Side-chain replacements in an antibody Fv against a Pseudomonas toxin

The target, a toxin from Pseudomonas, presents a largely helical site where leucines, prolines and aromatic rings lie among arginines and glutamates. A binder has to cover the nonpolar surface while leaving the charged groups with either water or a polar partner. Here the binder is an antibody Fv. All structures and outcomes below come from computational prediction, and none has been confirmed by experiment.

Target sequence: MEAVFVELPPFERHRASYLSDEGFRSLQRFLMNGPLAGDVIKGTGGLRKLRFSDAQRHKGKRSGIRVIYYFWLPGSQFWLFTVYGKDMQDDLSDTERKILRTLLEREYLSRTNHAPQPVH

Starting design: VH: EVQLVQSGAEVKKPGESLKISCKGSGYTFTSYNIGWVRQMPGKGLEWMGIIYPRSSYTRYSPSFQGQVTISADKSITTAYLQWSSLKASDTAMYYCARTTYYQVLDYWGQGTLVTVSS VL: DIVMTQTPLSSPVTLGQPASISCRSSQSLYLPPLSNFLSWLQQRPGQPPRLLIYDASYRFSGVPDRFSGSGAGTDFTLKISRVEAEDVGVYYCMQNLQTPLTFGGGTKVEIK

Predicted starting complex, target first:
């Protein structure tokens, strides 16, 4: 598939700490082959969390990363919200998920010419 | 260069209507949003609301809901703030600001002073 | 609504000396998967506000490196390493985590 990758500021700022340029290309290819591979984050209106690791995993401790993204089907766009290490994020509270929903709605209203998405 | 140019100062009487403007240039207007901020004389900043020009959606601070109307005309890259009936308590400086990245207010207009007195 | 509290209300400073401004939010602005949702604005006398710092610590384009932001969660600091005459004005923190967006009460920086 052809796709557009939009790096939101947190992703853009953190990417180099977690992914080389080649690692990022691998992530892009992975997502293009399975846009819905990440698990839906309940209550956020469609944000997904993807566990990802580079081919060169470090021995022992988890070096895997998490990517929070949204796949906007009409434009074949991945909105890459952030990237972080496994131990920095366990669970999101109901309040945090509601805030994430609001942030996704803001980006959606900003980036599309549609009203807020109806319920799935 | 990004610029937001606001309409000129206004002197009005209570009960009169008013529509002030904010014209954006130097960027793709529909790729960003426009927020409105009030600064009462000698006071701090208050967020009034936002328009999303691409979707035509508006959102208001609860304190300003029903008190003002925010709108935009994409064809002339202009946002508006409007009162149907001004009060003396509406005397303030009004700023428009461009928003991006989770409602960060990155570029600001020069302000429009609105004075409402009998 | 998230309440933003700034201290001090006024900060007289000698030219070339540092200034430090504190901002506290009534609830955490840290959303772990993303960032801290705090901005710092400068309003020079007779001028509109301008963005200095976003996401707690990142300088906006064209902002001198003498301005730096730090902090997380509920406690944030803006520092000016060497105050210059053009730095006189009122500084505001602002949260952009949730609507309504809310501002601190402002801190006046002035030359003594």
């Amino acid at each position: 598939m052809e796709a557009v990758f939009v790096e939101l500021p947190p992703f853009e700022r953190h990417r180099a700490s977690y992914l080389s340029d080649e690692g990022f290309r691998s992530l892009q290819r992975f997502l293009m082959n399975g846009p819905l591979a990440g698990d839906v984050i309940k209550g956020t209106g469609g944000l997904r969390k993807l566990r990802f690791s580079d081919a060169q995993r470090h021995k022992g401790k988890r070096s895997g990363i998490r990517v929070i993204y949204y796949f906007w089907l009409p434009g074949s766009q991945f909105w890459l919200f952030t990237v972080y290490g496994k131990d920095m994020q366990d669970d999101l509270s109901d309040t945090e998920r509601k805030i994430l929903r609001t942030l996704l709605e803001r980006e959606y209203l900003s980036r599309t010419n549609h009203a807020p998405q109806p319920v799935h | 260069e990004v610029q937001l140019v606001q309409s000129g100062a206004e002197v009005k009487k209570p009960g009169e209507s008013l529509k002030i403007s904010c014209k954006g240039s130097g960027y793709t207007f529909t790729s960003y949003n426009i927020g409105w901020v009030r600064q009462m004389p000698g006071k701090g900043l208050e967020w009034m609301g936002i328009i999303y020009p691409r979707s035509s959606y508006t959102r208001y601070s609860p304190s300003f809901q029903g008190q003002v109307t925010i709108s935009a005309d994409k064809s002339i890259t202009t946002a508006y703030l409007q009162w149907s009936s001004l009060k003396a308590s509406d005397t303030a400086m009004y700023y428009c600001a461009r928003t991006t990245y989770y409602q960060v207010l990155d570029y600001w207009g020069q302000g429009t002073l609105v004075t409402v007195s009998s | 609504d998230i309440v933003m509290t700034q201290t001090p209300l006024s900060s007289p400073v000698t030219l070339g000396q540092p200034a430090s401004i504190s901002c506290r939010s009534s609830q955490s602005l840290y959303l772990p998967p993303l960032s801290n949702f705090l901005s710092w604005l400068q309003q020079r006398p007779g001028q509109p506000p301008r963005l200095l710092i976003y996401d707690a610590s990142y300088r906006f384009s064209g902002v001198p490196d003498r301005f730096s932001g730090s902090g997380a969660g509920t406690d944030f600091t803006l520092k000016i390493s060497r105050v210059e005459a053009e730095d006189v004005g009122v500084y505001y923190c602002m949260q952009n985590l949730q609507t309504p967006l809310t501002f601190g009460g402002g801190t006046k920086v002035e030359i003594k």

The prefixes H: and L: mark the binder's heavy and light chains, each numbered sequentially, and residues without a prefix belong to the target. Each variant is made from the reference, the best design so far, and compared with it. The starting design is the first reference.

With H:R54T, the predicted complex is far looser than the reference. H:Arg54, in CDR-H2, lies against Ser110, Arg111 and Thr112, where a target helix ends. Threonine may be too short to span that stretch, although the variant has no reliable pose in which to check this. The arginine stays.

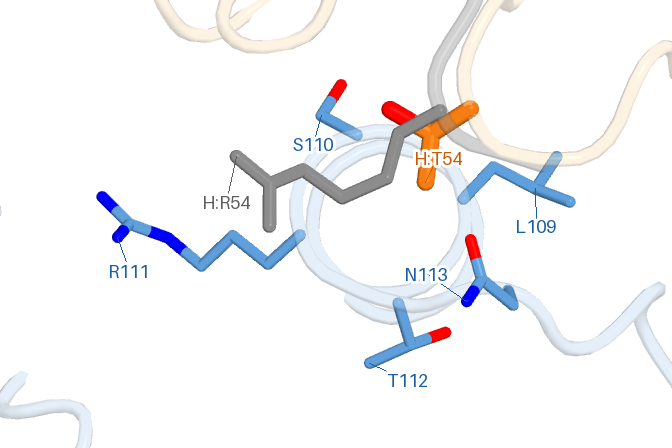
H:R54T beside target residues Leu109 to Asn113, with the old side chain in gray, the new one in orange and the target's residues in blue. Each close-up shows one of several predicted models, with close polar atoms joined by dashes; the text counts only contacts that most of the models share.

Predicted affinity following L:Y54E is essentially unchanged. The framework residue L:Tyr54 only grazes Arg13, whereas glutamate forms a salt bridge with it. Elsewhere, L:Pro33 loses its backbone hydrogen bond to Thr82 and L:Leu34 leaves Pro10. These losses, or the cost of taking water from two charges, may cancel the gain, and the reference stands.

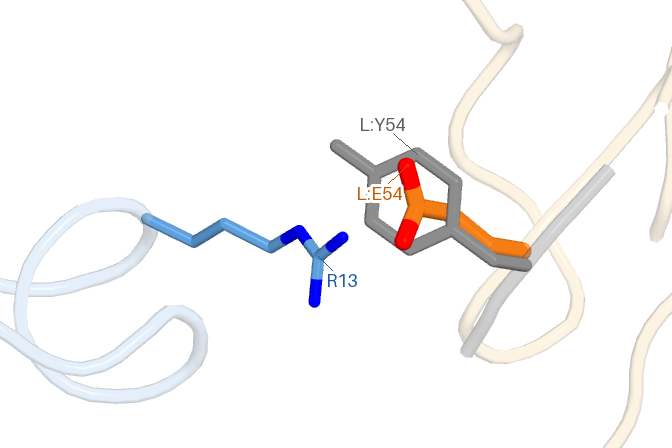
L:Y54E with the target's Arg13.

Set against the reference, H:S55E is predicted to perform far worse. H:Ser55 touches Leu109 and hydrogen-bonds to its backbone. Glutamate is longer, and its charged side chain cannot donate a hydrogen bond, so it probably suits this close approach poorly. Its own contacts are uncertain, and the serine is kept.

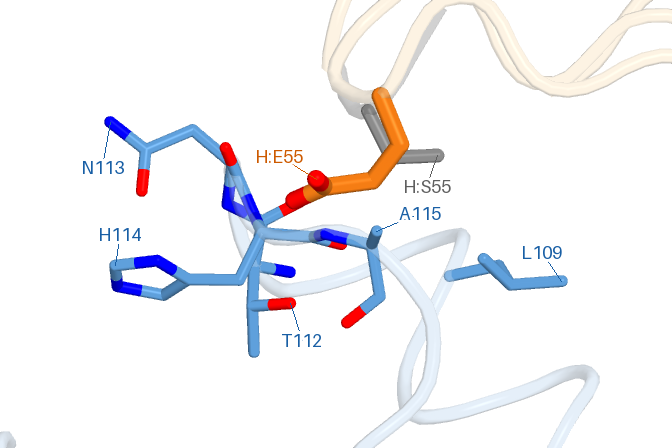
H:S55E laid onto the reference pose, with Leu109 and Thr112 to Ala115 of the target.

For H:Y52L, the computed binding outlook is strongly negative. H:Tyr52 rests on Arg106, Leu109 and Ser110, neighbours on one face of the helix. The variant cannot be placed with confidence, but a branched leucine is plausibly a poor substitute for a broad, flat ring. It is set aside.

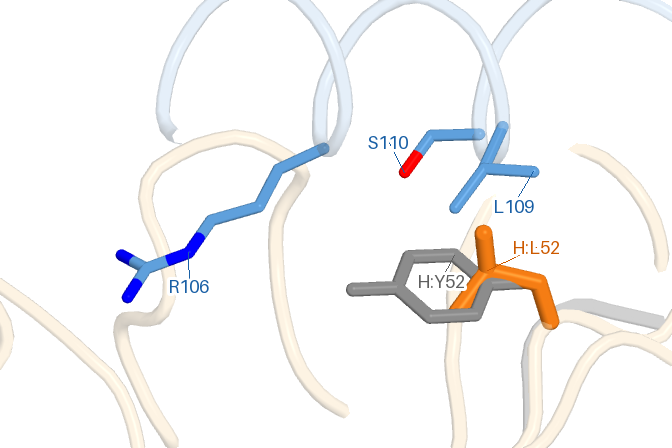
H:Y52L superimposed on the reference pose, with the target's Arg106, Leu109 and Ser110.

Here H:Q103T together with L:P33N keeps predicted binding steady. In CDR-H3, H:Gln103 lies against Arg106, which threonine hardly reaches. In CDR-L1, asparagine retains the proline's backbone hydrogen bond to Thr82 and its contact with Tyr84, but gives up Ile68 and Leu92. Either the lost contacts matter little or the replacements offset each other. Neither is carried forward.

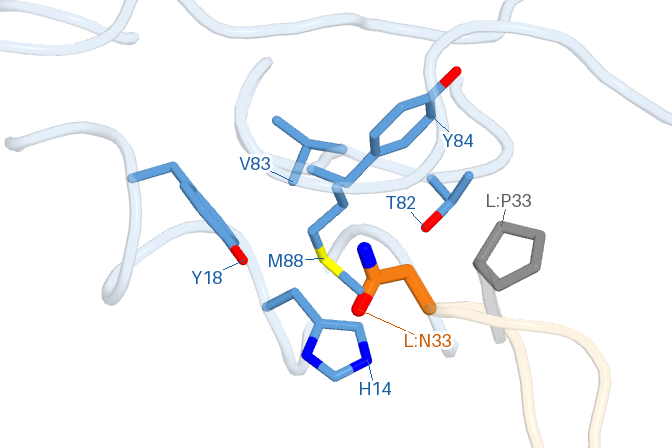
L:P33N, with the old binder laid onto the new pose, near the target's His14, Thr82, Tyr84 and Met88.

If the binder takes H:Y52T and H:Y102Q, its complex is expected to form far less readily. The pair removes both the ring that covers Arg106, Leu109 and Ser110 and the ring that meets Leu8, Pro10, Phe81 and Leu103. Smaller polar side chains probably cover these surfaces poorly, but no dependable pose emerges and the loss cannot be divided between them. Both tyrosines stay.

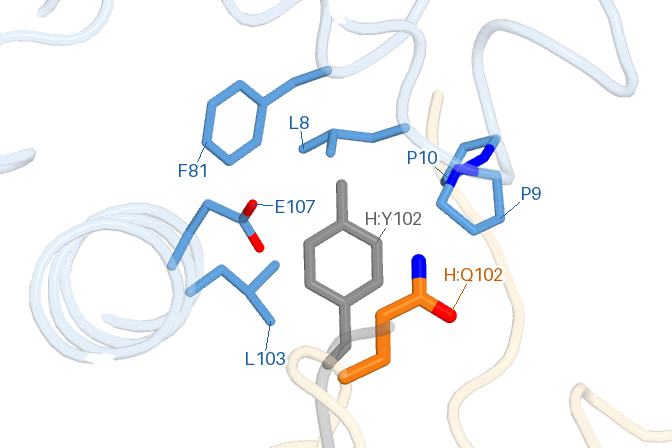
H:Y102Q among the target's Leu8, Pro9, Pro10, Phe81, Leu103 and Glu107.

The complex bearing H:Y101M is predicted to be much looser than the reference. H:Tyr101 sits against Pro9, and aromatic rings often pair well with proline. Where the methionine would lie is unresolved, so the contacts do not explain the size of the drop. The reference is unchanged.

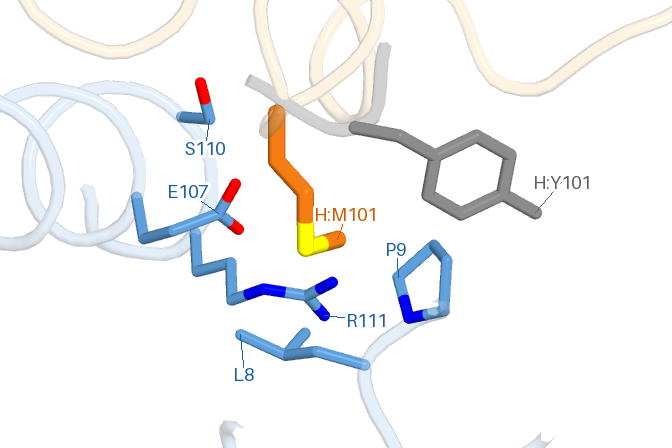
H:Y101M overlaid on the reference pose, near the target's Pro9, Glu107, Ser110 and Arg111.

Computed affinity following H:Y101S and L:L97V turns out higher. H:Ser101 gives up Pro9 to touch Glu107 and hydrogen-bond with it, so the ring is dispensable here. A small hydroxyl donor may suit that carboxylate in a way methionine cannot. In CDR-L3, L:Val97 keeps the leucine's contact with Ile99 but loses its backbone hydrogen bond to Arg106. Meanwhile H:Gln103 gains a hydrogen bond to Arg106, and L:Leu34 leaves Phe81. The credit belongs to the pair, and this variant becomes the reference.

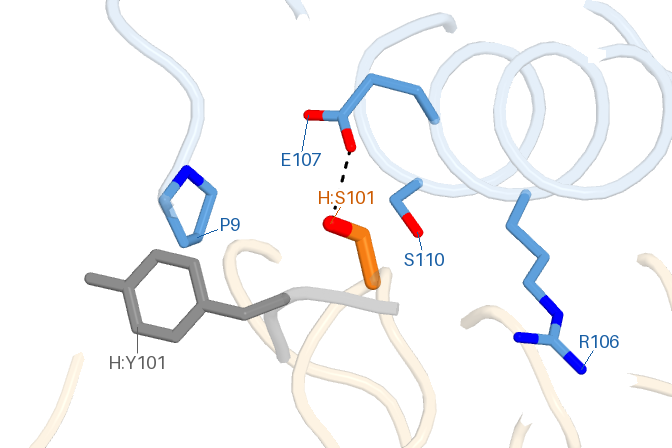
H:Y101S with the target's Pro9, Arg106, Glu107 and Ser110.

Set against this new reference, H:Y57V with L:V97L is a predicted match. H:Val57 keeps the tyrosine's contact with Leu109 but not Pro116, while H:Arg54 gains contact with Ser110 and H:Ser55 makes a backbone-to-backbone hydrogen bond with Thr112. L:Leu97 still touches Ile99 and recovers its backbone bond to Arg106 as H:Gln103 loses its own bond to that residue. The exchanges appear to balance, and the variant is not adopted.

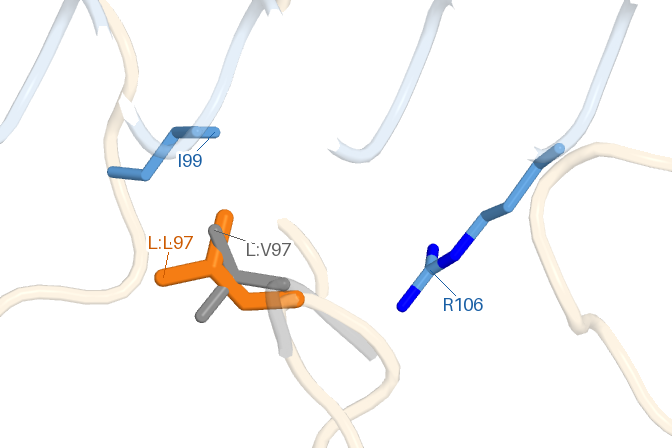
L:V97L with the target's Ile99 and Arg106.

For L:D55N combined with L:Y58D, the predicted binding outlook is negative. In the reference, CDR-L2 holds Arg13 through a salt bridge from L:Asp55 and packing from L:Tyr58. Afterwards the bridge comes from L:Asp58, and L:Asn55 scarcely meets the arginine. A relocated charge seems to be worth less than a charge and a ring together, so the original pair stays.

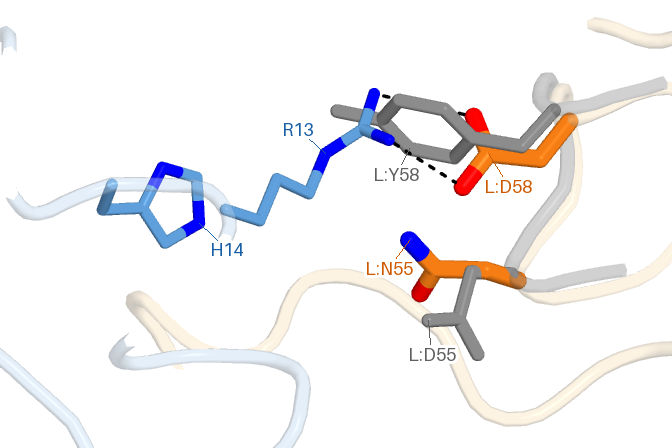
L:D55N and L:Y58D with the target's Arg13 and His14.

Here H:Y57V paired with L:P33G raises predicted binding. H:Val57 again keeps Leu109 and drops Pro116, with the same neighbouring gains at Ser110 and Thr112 and the same loss of the H:Gln103 hydrogen bond. L:Gly33 gives up the proline's contact with Tyr84 but preserves the backbone bond to Thr82. Glycine allows backbone angles that proline forbids, which may help the loop settle, though this comparison cannot separate the two replacements. Both enter the reference.

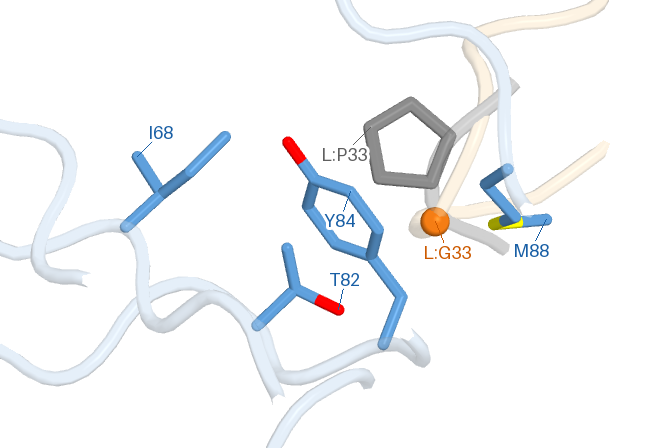
L:P33G with the target's Ile68, Thr82, Tyr84 and Met88.

If the binder takes L:L34F, its complex is expected to form more readily. L:Leu34 reaches only Pro10 and Thr82. Phenylalanine keeps both and adds Phe81, Leu100 and Leu103, while nearby L:Pro32 picks up Met88. The larger ring appears to fill a hydrophobic recess that leucine leaves partly empty. This single replacement accounts for the gain and joins the reference.

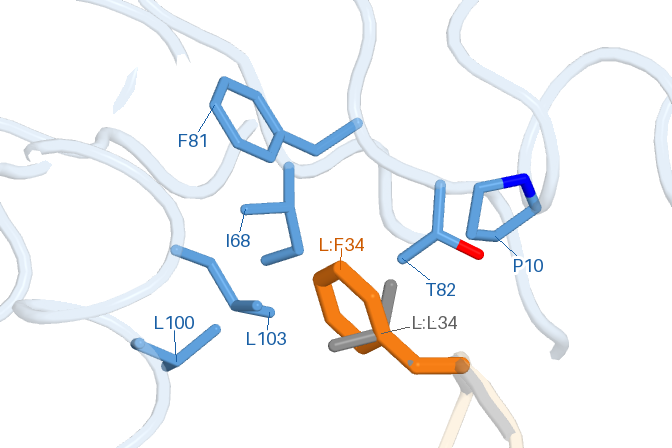
L:L34F among the target's Pro10, Ile68, Phe81, Thr82, Leu100 and Leu103.

With H:V57Y and L:F34L, the modelled complex is looser than the reference. H:Tyr57 adds Ala115 and Pro116 to the valine's contact with Leu109, while L:Leu34 lets go of Phe81, Leu100 and Leu103. Given the preceding variant, losing the phenylalanine is the likely cause, and the tyrosine's extra contacts do not make up for it. Neither reversion is kept.

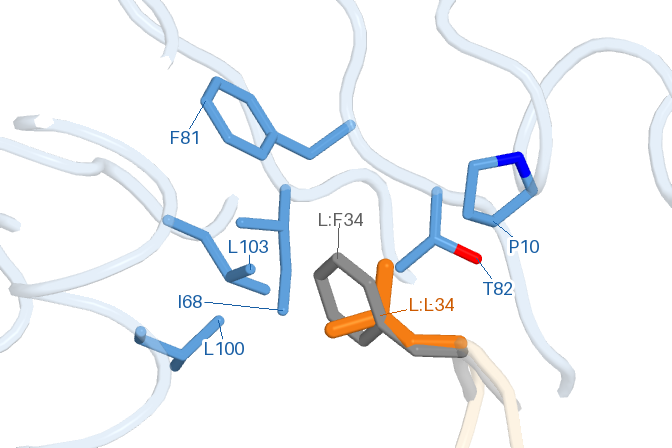
L:F34L among the target's Pro10, Ile68, Phe81, Thr82, Leu100 and Leu103.

Predicted affinity following L:G33P turns out lower. In the current reference, the L:Gly33 backbone hydrogen-bonds to both His14 and Thr82. Proline trades those bonds for contact with Tyr84 and Met88, and L:Pro32 loses Met88, although H:Tyr102 gains Leu8 and Pro9. Proline does bond to Thr82 in earlier designs, so the trouble may be its rigidity and missing amide hydrogen in a loop that now holds L:Phe34. This variant isolates the benefit of glycine, which stays.

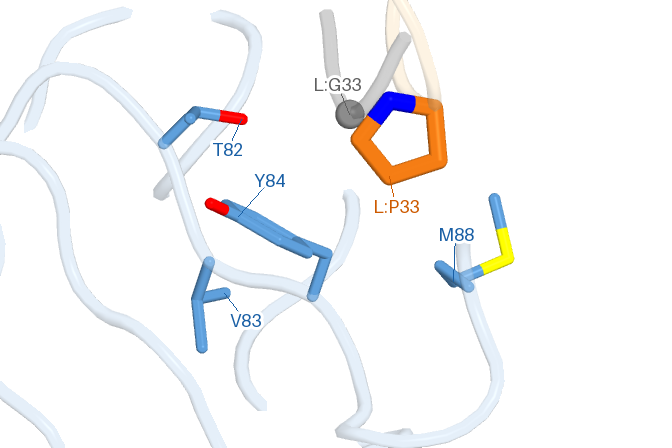
L:G33P with the target's Thr82, Val83, Tyr84 and Met88.

Compared with the reference, H:Y52S with H:S55K is predicted to fall far short. The ring over Arg106, Leu109 and Ser110 disappears, and a long cation replaces the serine that bonds to the backbones of Leu109 and Thr112. No trustworthy pose results, but the outcome agrees with the earlier single replacements at both positions. The pair is discarded.

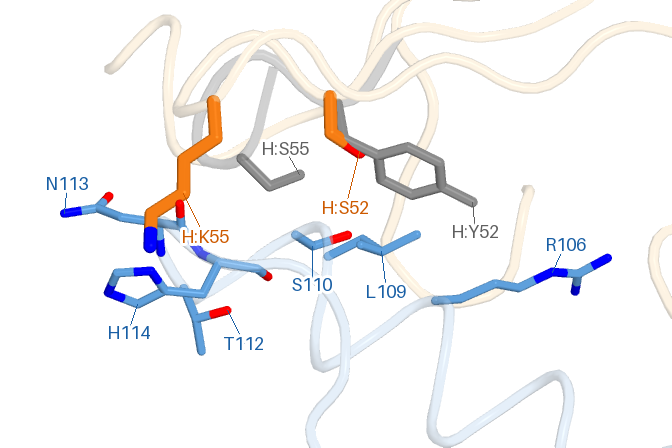
H:Y52S and H:S55K laid onto the reference pose, near the target's Arg106, Leu109, Ser110 and Thr112.

For H:Y52G with H:S101L, the computed binding outlook is sharply negative. Glycine leaves no side chain to cover the helix face, and leucine cannot reproduce the serine's hydrogen bond to Glu107. The new contacts cannot be assigned. Since losing H:Tyr52 could be enough by itself, this says little about leucine at H:101. The reference holds.

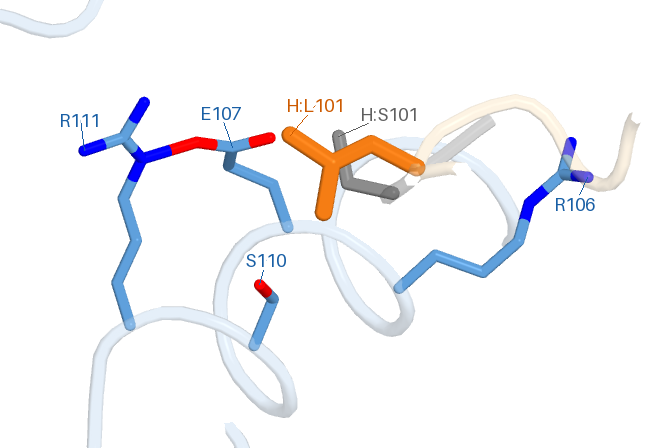
H:S101L with the target's Arg106, Glu107, Ser110 and Arg111.

Here H:R59Y leaves predicted binding about level. H:Arg59 forms a salt bridge with Glu105, whereas tyrosine hydrogen-bonds to that glutamate and lies against both it and Leu109. Two backbone hydrogen bonds disappear elsewhere, from H:Ser55 to Thr112 and from H:Tyr102 to Arg106. The added packing may offset the lost polar contacts, and the arginine is retained.

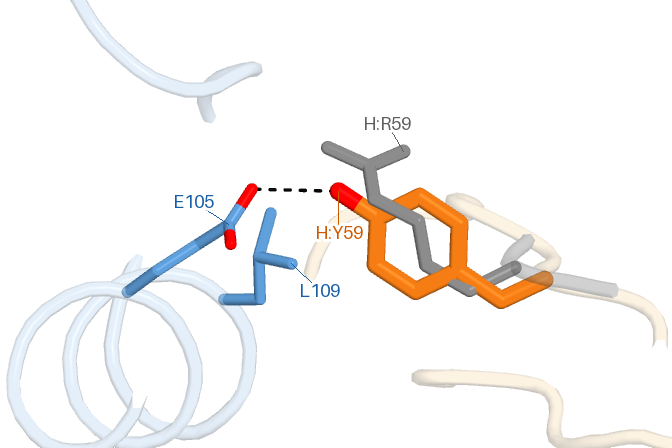
H:R59Y with the target's Glu105 and Leu109.

The best design overall carries H:Y57V, H:Y101S, L:P33G, L:L34F and L:L97V. It is predicted to bind far better than the start, and its interface is modelled with confidence.

Final design: VH: EVQLVQSGAEVKKPGESLKISCKGSGYTFTSYNIGWVRQMPGKGLEWMGIIYPRSSVTRYSPSFQGQVTISADKSITTAYLQWSSLKASDTAMYYCARTTSYQVLDYWGQGTLVTVSS VL: DIVMTQTPLSSPVTLGQPASISCRSSQSLYLPGFSNFLSWLQQRPGQPPRLLIYDASYRFSGVPDRFSGSGAGTDFTLKISRVEAEDVGVYYCMQNVQTPLTFGGGTKVEIK

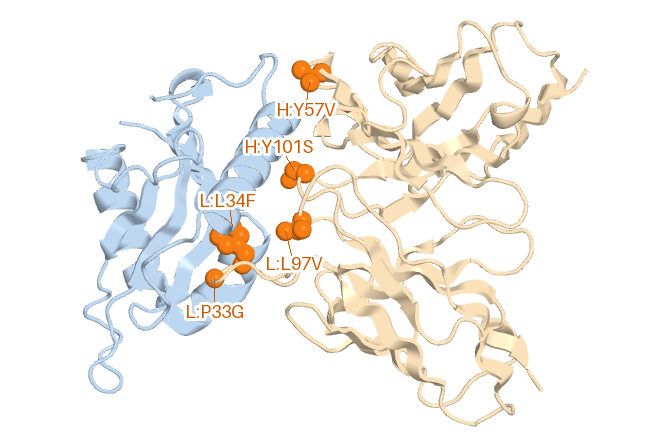
The whole final complex, with the target in pale blue, the binder in pale orange and the side chains that differ from the start as orange spheres.

On the light chain, the predictions favor an aromatic ring at L:34 to reach Pro10, Phe81, Leu100 and Leu103, next to a glycine at L:33 whose backbone bonds to His14 and Thr82. These are the two gains supported by single replacements. At Arg13, they prefer aspartate at L:55 with tyrosine at L:58 over a shifted charge, and an added salt bridge from L:54 brings no net benefit.

On the heavy chain, they favor keeping H:Tyr52, H:Arg54 and H:Ser55 against the stretch from Arg106 to Thr112, which calls for a flat ring, a long side chain and a small hydrogen-bond donor. With support only from paired replacements, they also favor serine at H:101 facing Glu107 and tyrosine at H:102 over Pro10 and Leu103. Valine suffices at H:57 and L:97, and H:59 accepts arginine or tyrosine opposite Glu105. The changes to avoid are smaller, nonaromatic side chains at H:52, threonine at H:54, long charged side chains at H:55, methionine at H:101, and proline at L:33 beside the phenylalanine.